# An antibody Fv at the leucine loop of a HicA family toxin

A leucine followed by two glycines marked the loop at the center of this site on the target, a type II toxin-antitoxin system HicA family toxin. The binder was an antibody Fv. All structures and binding changes described here were predicted by computation, and none was observed in an experiment.

Target sequence: MSTLTIDAGELTAAEIIDALEDGQRVVVRLEMLGGVHEVTLRHDGTTYYCDTPTTLHKHDSADEMRTCIERMGYGRD

Starting Fv: VH: QITLKESGPTLVKPTQTLTLTCTVSGFSLTDYSVHWIRQPPGKALEWLGVIYDDDKIKYNAAFMSRLTITKDNSKNQVVLTMNNMDPVDTATYYCARFDKHEHPIAYWGQGTLVTVSS VL: DIQMTQSPSSLSASVGDRVTITCKASQDIYIWLAWYQQKPGKAPKLLIYDASSRQTGVPDRFSGSGYGTDFTFTISSLQPEDIATYFCQQFKGLPATFGQGTKLEIK

Co-folded model of the target and the binder:
């Protein structure tokens, strides 16, 4: 499994989902007031995961994952 | 136990330079950023700037021309210097630590009121 | 800079009431918003982060919701110890910016 590390907004939500469906793990770096923190996005073939330092979010569909990526500000839109 | 404490003068005359020291305990300045934030009486908090664990500094553009933040890692001290003080700069000044991995502000100093008057 | 507009500026309510405070951001801040409680003479205390997540040790009567530009903070059943000023802060971008606060009083 390969890992793709991006800055928030570097890829669109669609591009991120394409990478996840190709079997890549995507690490998104967000610059926040306290510094940079990282969120791990992954897909195990069935479930999409958004693994934050504080909360693990699970989504059963690409559409739900796209909504998560957009609401969290991980993607370019 | 994580603590931050602001110290320095409580009364400054207009045009003088304010110097405040934040003394920290329970964590290393090489691991965490420290922020300066102020609150004029009865008004909203204003973020002044940050010095990061790697010594990078960012200032609020509104204060940038008058503001210097430095630190001494071995003394556990972060120093705020603000030039050309004016009565509108009267405020409670806080130093604060953000959590790099979870949420924005977990630890605040008690604050120190600085009054600017002639 | 991202401007935070908070309403109302003051609020008077009875013990047991449901209290609602809103913040509006001048641009999309996604979920990157925090709510604080500040009592007179004290530093702010973090209650809610990431728009809706409660900080450890914060009673469950405090809640937050929203994303994008419109955010809501709720106290489900007001208690006497909840007298304070409440304010939001965006942490999406620099500089950090804060709502002007809502002074909550018990009538």
């Amino acid at each position: 499994m390969s890992t793709l590390t991006i800055d928030a907004g570097e890829l669109t939500a669609a591009e991120i989902i394409d990478a996840l469906e190709d079997g890549q793990r995507v690490v998104v770096r967000l610059e926040m007031l306290g510094g940079v923190h990282e969120v791990t996005l992954r897909h195990d073939g069935t479930t999409y995961y958004c693994d934050t330092p504080t909360t693990l979010h699970k989504h059963d569909s690409a559409d739900e994952m796209r909504t998560c990526i957009e609401r969290m500000g991980y993607g370019r839109d | 136990q994580i603590t931050l404490k602001e110290s320095g003068p409580t009364l400054v005359k207009p045009t003088q330079t304010l110097t405040l020291t934040c003394t920290v305990s329970g964590f290393s300045l090489t691991d965490y950023s420290v922020h300066w934030i102020r609150q004029p009486p009865g008004k909203a908090l204003e973020w002044l700037g940050v010095i990061y664990d790697d010594d990078k500094i960012k200032y609020n553009a509104a204060f940038m021309s008058r503001l210097t933040i430095t630190k001494d890692n071995s003394k556990n001290q972060v120093v705020l210097t603000m030039n050309n003080m004016d009565p509108v700069d009267t405020a409670t000044y806080y130093c604060a630590r953000f959590d790099k991995h979870e949420h924005p502000i977990a630890y605040w100093g008690q604050g120190t009121l600085v009054t600017v008057s002639s | 800079d991202i401007q935070m507009t908070q309403s109302p500026s003051s609020l008077s309510a009875s013990v047991g009431d449901r209290v609602t405070i809103t913040c509006k951001a001048s641009q999309d801040i996604y979920i990157w918003l925090a709510w604080y409680q500040q009592k007179p003479g004290k530093a702010p205390k973090l209650l809610i982060y990431d728009a809706s997540s409660r900080q450890t040790g914060v009673p469950d009567r405090f809640s937050g919701s929203g994303y994008g530009t419109d955010f809501t903070f709720t106290i489900s059943s007001l208690q006497p110890e909840d007298i304070a000023t409440y304010f939001c802060q965006q942490f999406k971008g620099l500089p950090a910016t804060f709502g002007q606060g809502t002074k909550l009083e018990i009538k």

Numbering ran sequentially along each chain and followed no antibody scheme. Residues marked heavy or light belong to the binder.

At the start, target L33 lay among heavy H35 and F98 and light F91, L94 and A96. CDR-L1 covered target R71 and M72 at the end of a helix, while CDR-H3 reached target T54. Each step edited the working design, meaning the best variant so far, and was judged against it.

## CDR-H3 and its neighboring loops

Step 1 combined heavy E102S in CDR-H3 with light F91Y in CDR-L3. The glutamate had rested against target T54, and the phenylalanine against target M32 and L33. The modeled complex suggested tighter binding than at the start, and both edits were kept. The serine only grazed T54, while the tyrosine retained the old ring's partners. Shedding a charge or adding a hydroxyl may have helped, but the effects were not separated.

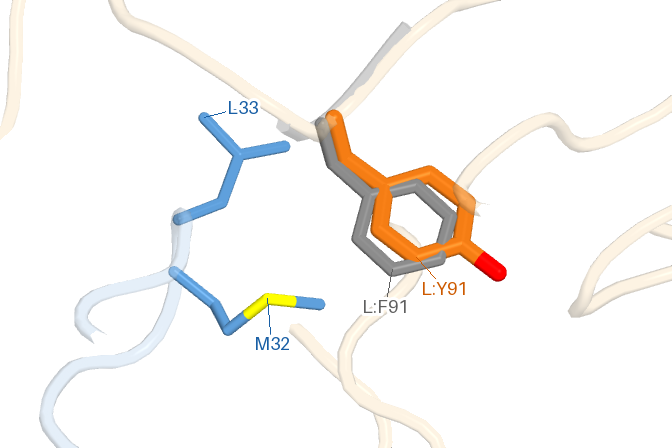
Light F91Y beside target M32 and L33, with the old side chain in gray, the new one in orange and target residues in blue. These views use one predicted model apiece and draw its polar contacts as dashes; the text counts only contacts that most of the models share.

Step 2 made heavy K100P and S102Q, both in CDR-H3. The lysine had no lasting contact with the target, and the serine skimmed target T54. In sum, the prediction was a neutral change, and the working design stood. The proline brushed target P53 and the glutamine brushed T54, so there was probably little contact to gain or lose.

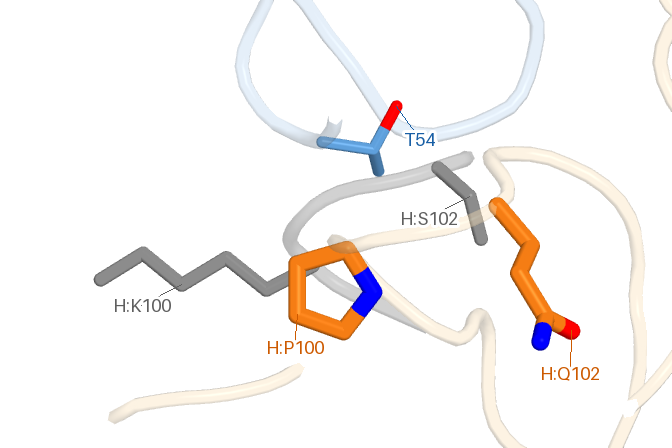
Heavy K100P and S102Q near target T54.

Step 3 paired heavy I105L in CDR-H3 with light W32F in CDR-L1. The isoleucine had touched target L33, while the tryptophan lay against target M32 and M72 and hydrogen-bonded to the M72 backbone. The variant was predicted to bind about as tightly as the working design and was not adopted. The leucine still met L33. The phenylalanine lost the hydrogen bond but contacted target L30, M32 and M72, and heavy Y52 reached target G35, perhaps offsetting the loss.

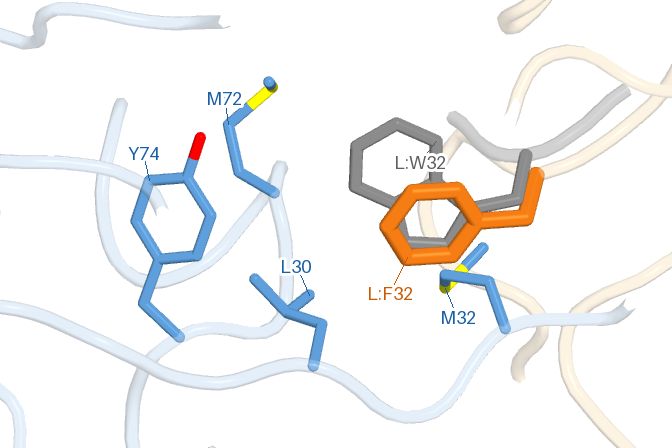
Light W32F among target L30, M32, M72 and Y74.

Step 4 introduced heavy Y52R in CDR-H2 and light I31Y in CDR-L1, replacing residues that touched target G34 and M72, respectively. The predicted binding outlook was strongly negative, and both edits were dropped. The variant could not be placed reliably on the target, so no contacts showed whether the new charge, the bulkier ring or both were responsible.

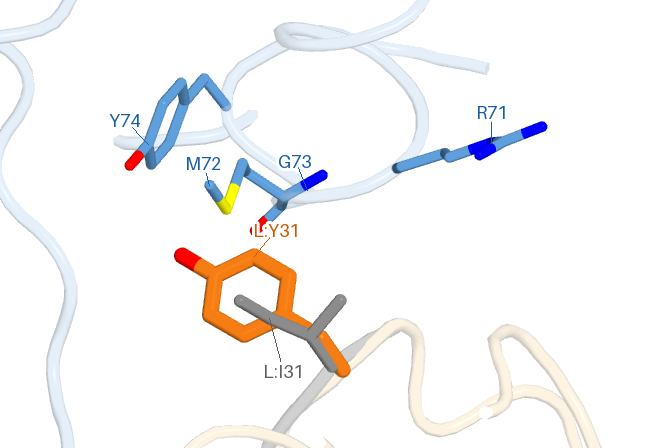
Light I31Y, overlaid on the earlier design's pose, near target R71, M72, G73 and Y74.

Step 5 made heavy F98N alone, at a CDR-H3 position where the ring had leaned on target G34. Swapped into the working design, the edit boosted predicted binding and was carried forward. The asparagine scarcely reached G34, and heavy Y52 gained contact with target G35. Glycines leave their backbone exposed, and a smaller, polar neighbor may have suited this loop better than a phenyl ring.

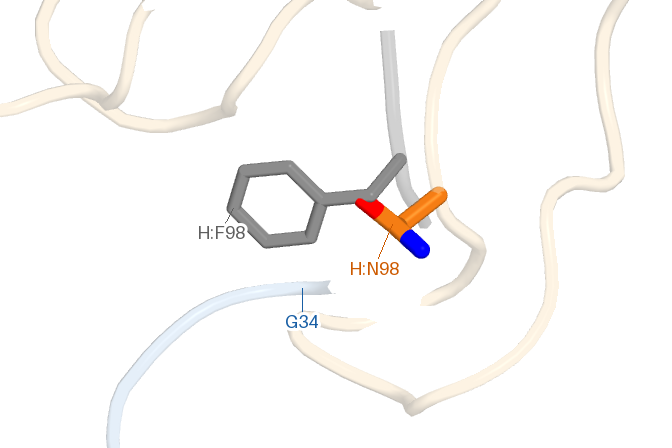
Heavy F98N beside target G34.

## The light chain at target M72 and L33

Step 6 tried light I31L, where the isoleucine had sat against target M72. The modeled complex pointed to much looser binding than the working design's, so isoleucine stayed. The leucine also touched M72, leaving the drop unexplained by contacts. Isoleucine branches closer to the backbone, which may have mattered for the local fit of CDR-L1.

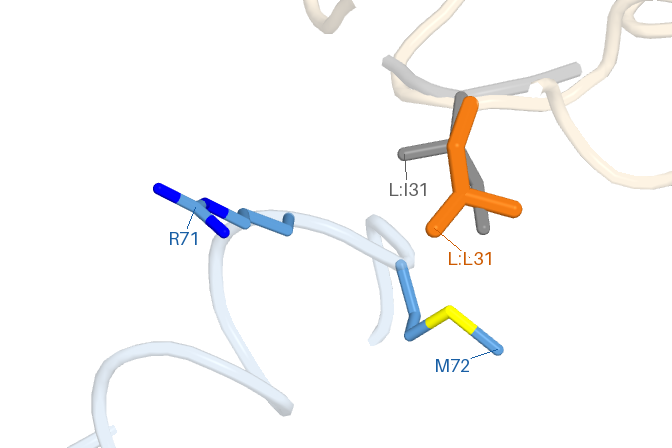
Light I31L next to target R71 and M72.

Step 7 joined light I31E with light Q89V in CDR-L3. The isoleucine had contacted target M72, and the glutamine had just reached target L33. The computed result was a large setback, and neither edit was retained. No dependable pose emerged. A carboxylate would plausibly be a poor partner for methionine, although the valine's share was unknown.

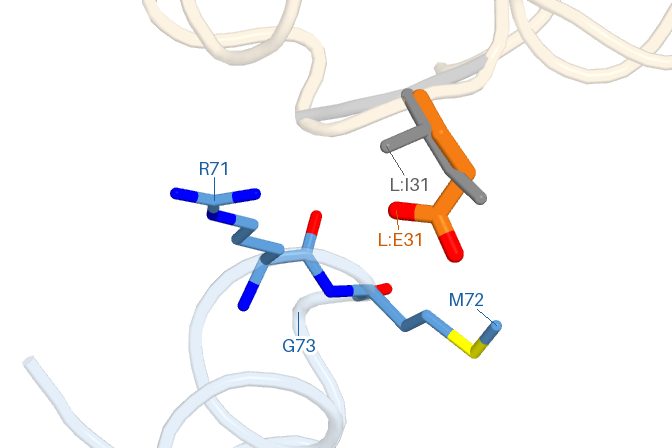
Light I31E, superimposed on the earlier design's pose, near target R71, M72 and G73.

Step 8 made light L94I and A96G, changing two CDR-L3 residues that both pressed on target L33. This variant was predicted to bind far more tightly than the working design and took its place. The isoleucine stayed against L33, while the glycine hardly touched it. Heavy I105 lost contact with L33, and heavy H103 moved from target M32 to T54. Reshaping the pocket may have let the target loop settle differently, but neither edit could be credited alone.

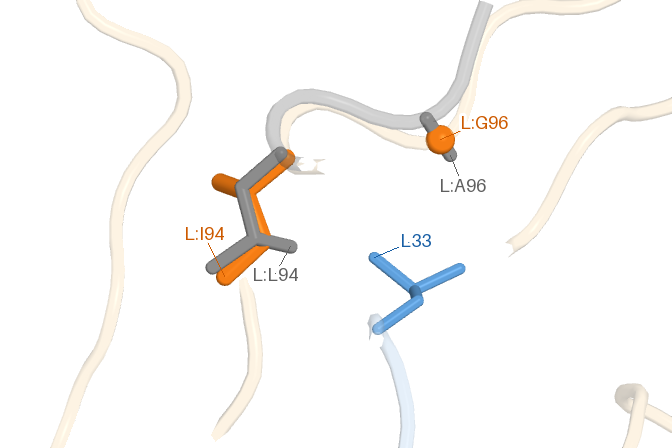
Light L94I and A96G around target L33.

## CDR-L1 and the heavy-chain rim

Step 9 combined heavy S102N with light W32F. By then the serine lay against target G35 and H37, and the tryptophan contacted target L30, M32, H37, M72 and Y74, with its hydrogen bond to the M72 backbone. The modeled outlook for binding was negative, and the pair was set aside.

The asparagine touched target G34 and formed hydrogen bonds with G35 and H37. The phenylalanine lost H37, Y74 and the bond to M72, while light I31 lost its packing and backbone hydrogen bond with target R71. The indole may have mattered more in this setting than in step 3, though it was never replaced on its own.

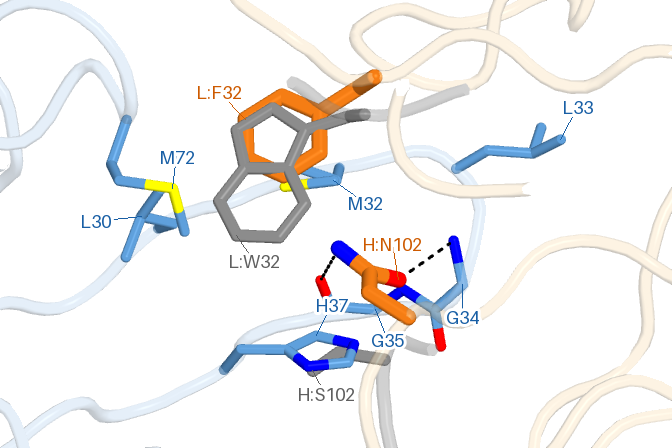
Heavy S102N and light W32F with target L30, M32, G34, G35, H37 and M72.

Step 10 paired heavy S33Y in CDR-H1 with light Y30I in CDR-L1. The serine had grazed target G34, and the tyrosine had spanned target R71, M72 and G73. Placed in the working design, the edits severely impaired predicted binding and were discarded.

Heavy Y33 hydrogen-bonded to the G34 backbone, as did light Y67 to the R71 backbone. However, light I30 reached only M72, light I31 let go of R71, and light W32 lost target L30. The new bonds apparently could not make up for a less well seated CDR-L1.

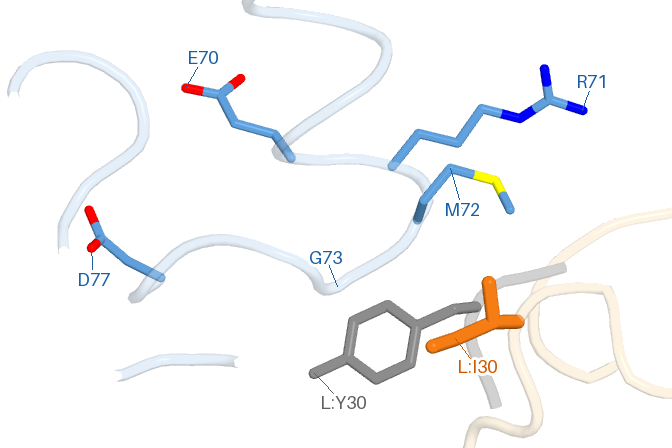
Light Y30I near target E70, R71, M72, G73 and D77.

Step 11, heavy S102G, removed the side chain of a residue touching target G35 and H37. The modeled complex suggested essentially unchanged binding, and serine remained. The glycine made a backbone-to-backbone hydrogen bond with target G34, which may have compensated for the lost packing.

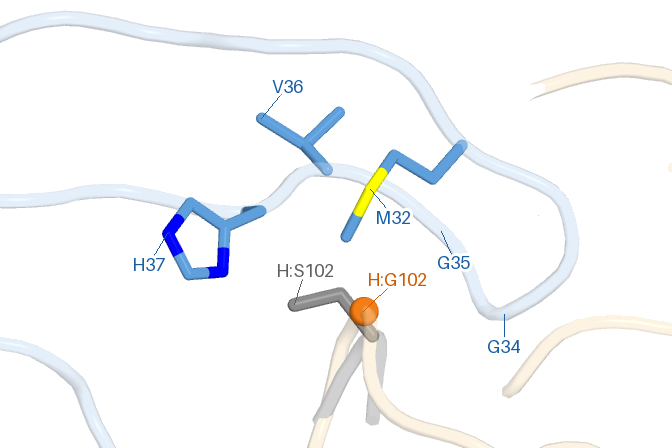
Heavy S102G alongside target M32, G34, G35, V36 and H37.

Step 12 made light Y30E alone, replacing the ring that lay across target R71, M72 and G73. The prediction amounted to a major setback, so tyrosine was retained. The glutamate touched the same residues, but light I31 lost its backbone hydrogen bond and packing with R71. The broad ring probably helped seat the loop, and a negative charge may also have been unwelcome near target E70 and D77.

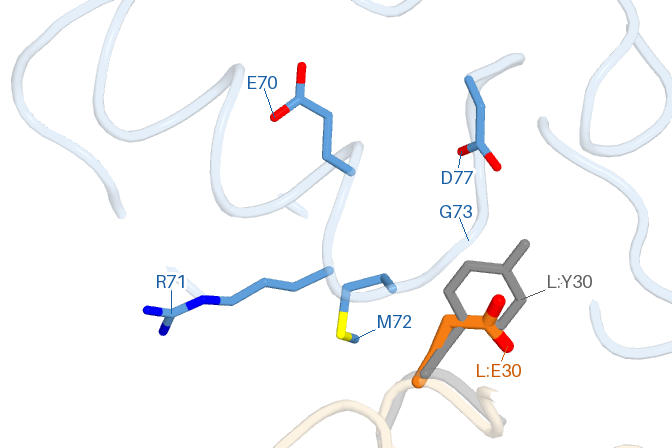
Light Y30E with target E70, R71, M72, G73 and D77.

Step 13 brought together heavy H103F in CDR-H3 and light Y30N. The histidine had touched target P53 and hydrogen-bonded to target T54, and the tyrosine had covered target R71 through G73. The variant was expected to bind far less tightly than the working design and was dropped.

The phenylalanine met T54 without a hydrogen bond. The asparagine bonded to the R71 backbone but lacked the ring's packing, and light I31 and W32 lost target R71 and L30, respectively. This echoed the other replacements of light Y30, although the heavy edit may have contributed.

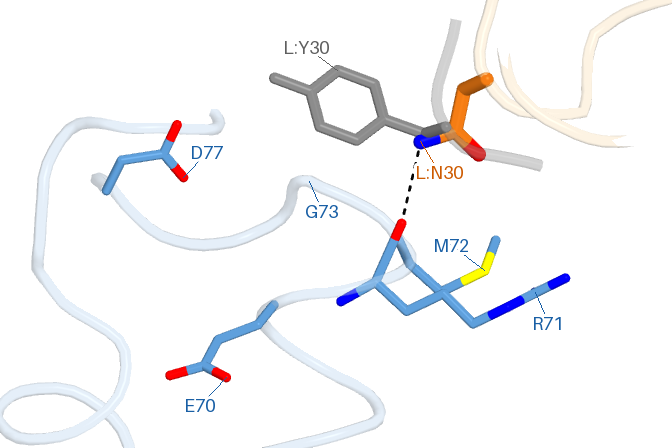
Light Y30N beside target E70, R71, M72, G73 and D77.

Step 14 repeated light I31L, now with the isoleucine touching target R71 and M72 and sharing a backbone hydrogen bond with R71. The computed binding outlook was negative, and the edit was not kept. The leucine held on to M72 alone. Together with step 6, this suggested that side-chain shape mattered here beyond hydrophobicity.

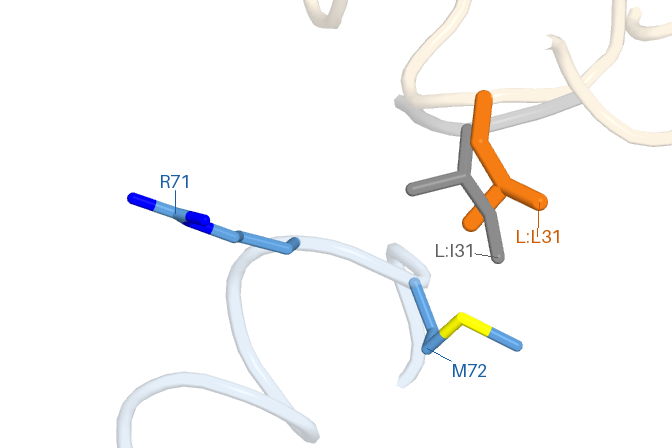
Light I31L against target R71 and M72.

## Around target T54 and the leucine loop

Step 15 made light D50T in CDR-L2, where the aspartate had faintly touched target T54. Introduced into the working design, the edit did not appreciably alter predicted binding and was left out. The threonine had no stable target contact. Heavy N98 gained packing and a hydrogen bond at target G34, while heavy H103 traded packing at T54 for target M32. These shifts may have balanced out.

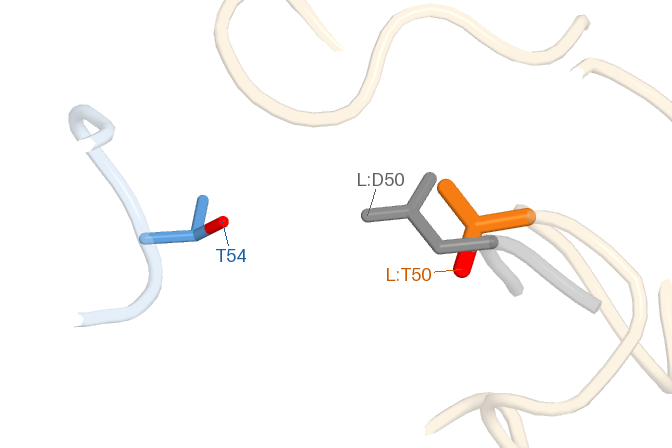
Light D50T near target T54.

Step 16 tried heavy N98S, replacing an asparagine that only brushed target G34. The modeled complex indicated about the same binding as the working design, which kept its asparagine. The serine touched G34 just as lightly, consistent with a position that accepted either small polar residue.

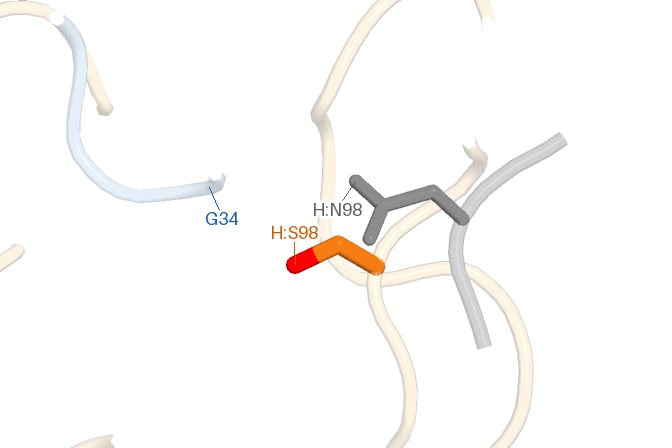
Heavy N98S next to target G34.

Step 17 combined the framework edit light Y49Q with light Y91W. Light Y49 had skimmed target T54 and T55, while light Y91 lay against target M32 and L33 and shared a backbone hydrogen bond with L33. On balance the prediction was a setback, and the working design stood.

The glutamine contacted T54, and light D50 and S53 gained hydrogen bonds to it. The tryptophan kept the tyrosine's interactions and added target H37. However, heavy H103 lost its packing at T54, and light I31 parted from target R71. The larger ring may have shifted the pose, but the two edits were not tested apart.

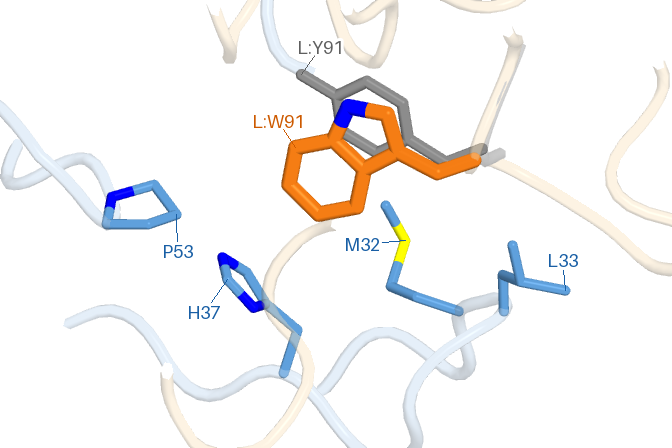
Light Y91W among target M32, L33, H37 and P53.

## The interface as a whole

The best design overall was the variant from step 8, carrying heavy F98N and E102S with light F91Y, L94I and A96G. Its predicted binding was far better than the start's, and its interface was modeled with confidence.

Final Fv: VH: QITLKESGPTLVKPTQTLTLTCTVSGFSLTDYSVHWIRQPPGKALEWLGVIYDDDKIKYNAAFMSRLTITKDNSKNQVVLTMNNMDPVDTATYYCARNDKHSHPIAYWGQGTLVTVSS VL: DIQMTQSPSSLSASVGDRVTITCKASQDIYIWLAWYQQKPGKAPKLLIYDASSRQTGVPDRFSGSGYGTDFTFTISSLQPEDIATYFCQQYKGIPGTFGQGTKLEIK

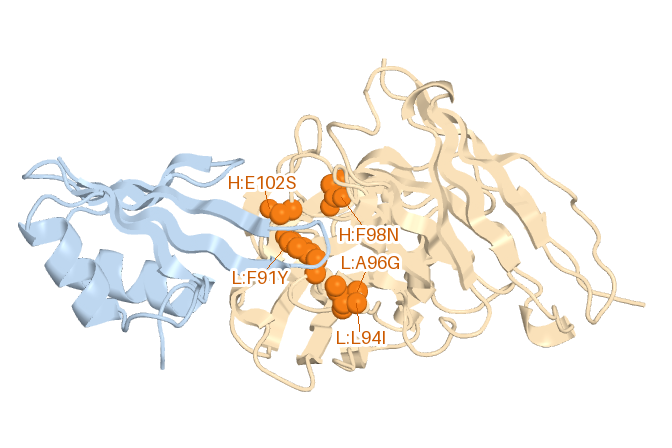
The whole final complex, with the target in pale blue, the binder in pale orange and side chains that differ from the start as orange spheres.

The predictions favored a binder that held two patches. At the first, target L33 was enclosed by heavy H35 and W47 and light Y91 and I94, with its backbone hydrogen-bonded to heavy Y52 and light Y91. Light I94 and G96 were favored as a pair. Beside the target's glycines, a small polar residue was preferred to phenylalanine at heavy 98, and serine or glycine served at heavy 102.

At the second patch, around target R71 and M72, the predictions favored tyrosine at light 30 and isoleucine at light 31, with weaker evidence for tryptophan at light 32. Heavy H103 added a hydrogen bond to target T54. The models argued against smaller or acidic residues at light 30, and against even leucine at light 31. They also disfavored variants that gained hydrogen bonds elsewhere while CDR-L1 lost part of its hold on the end of the target helix.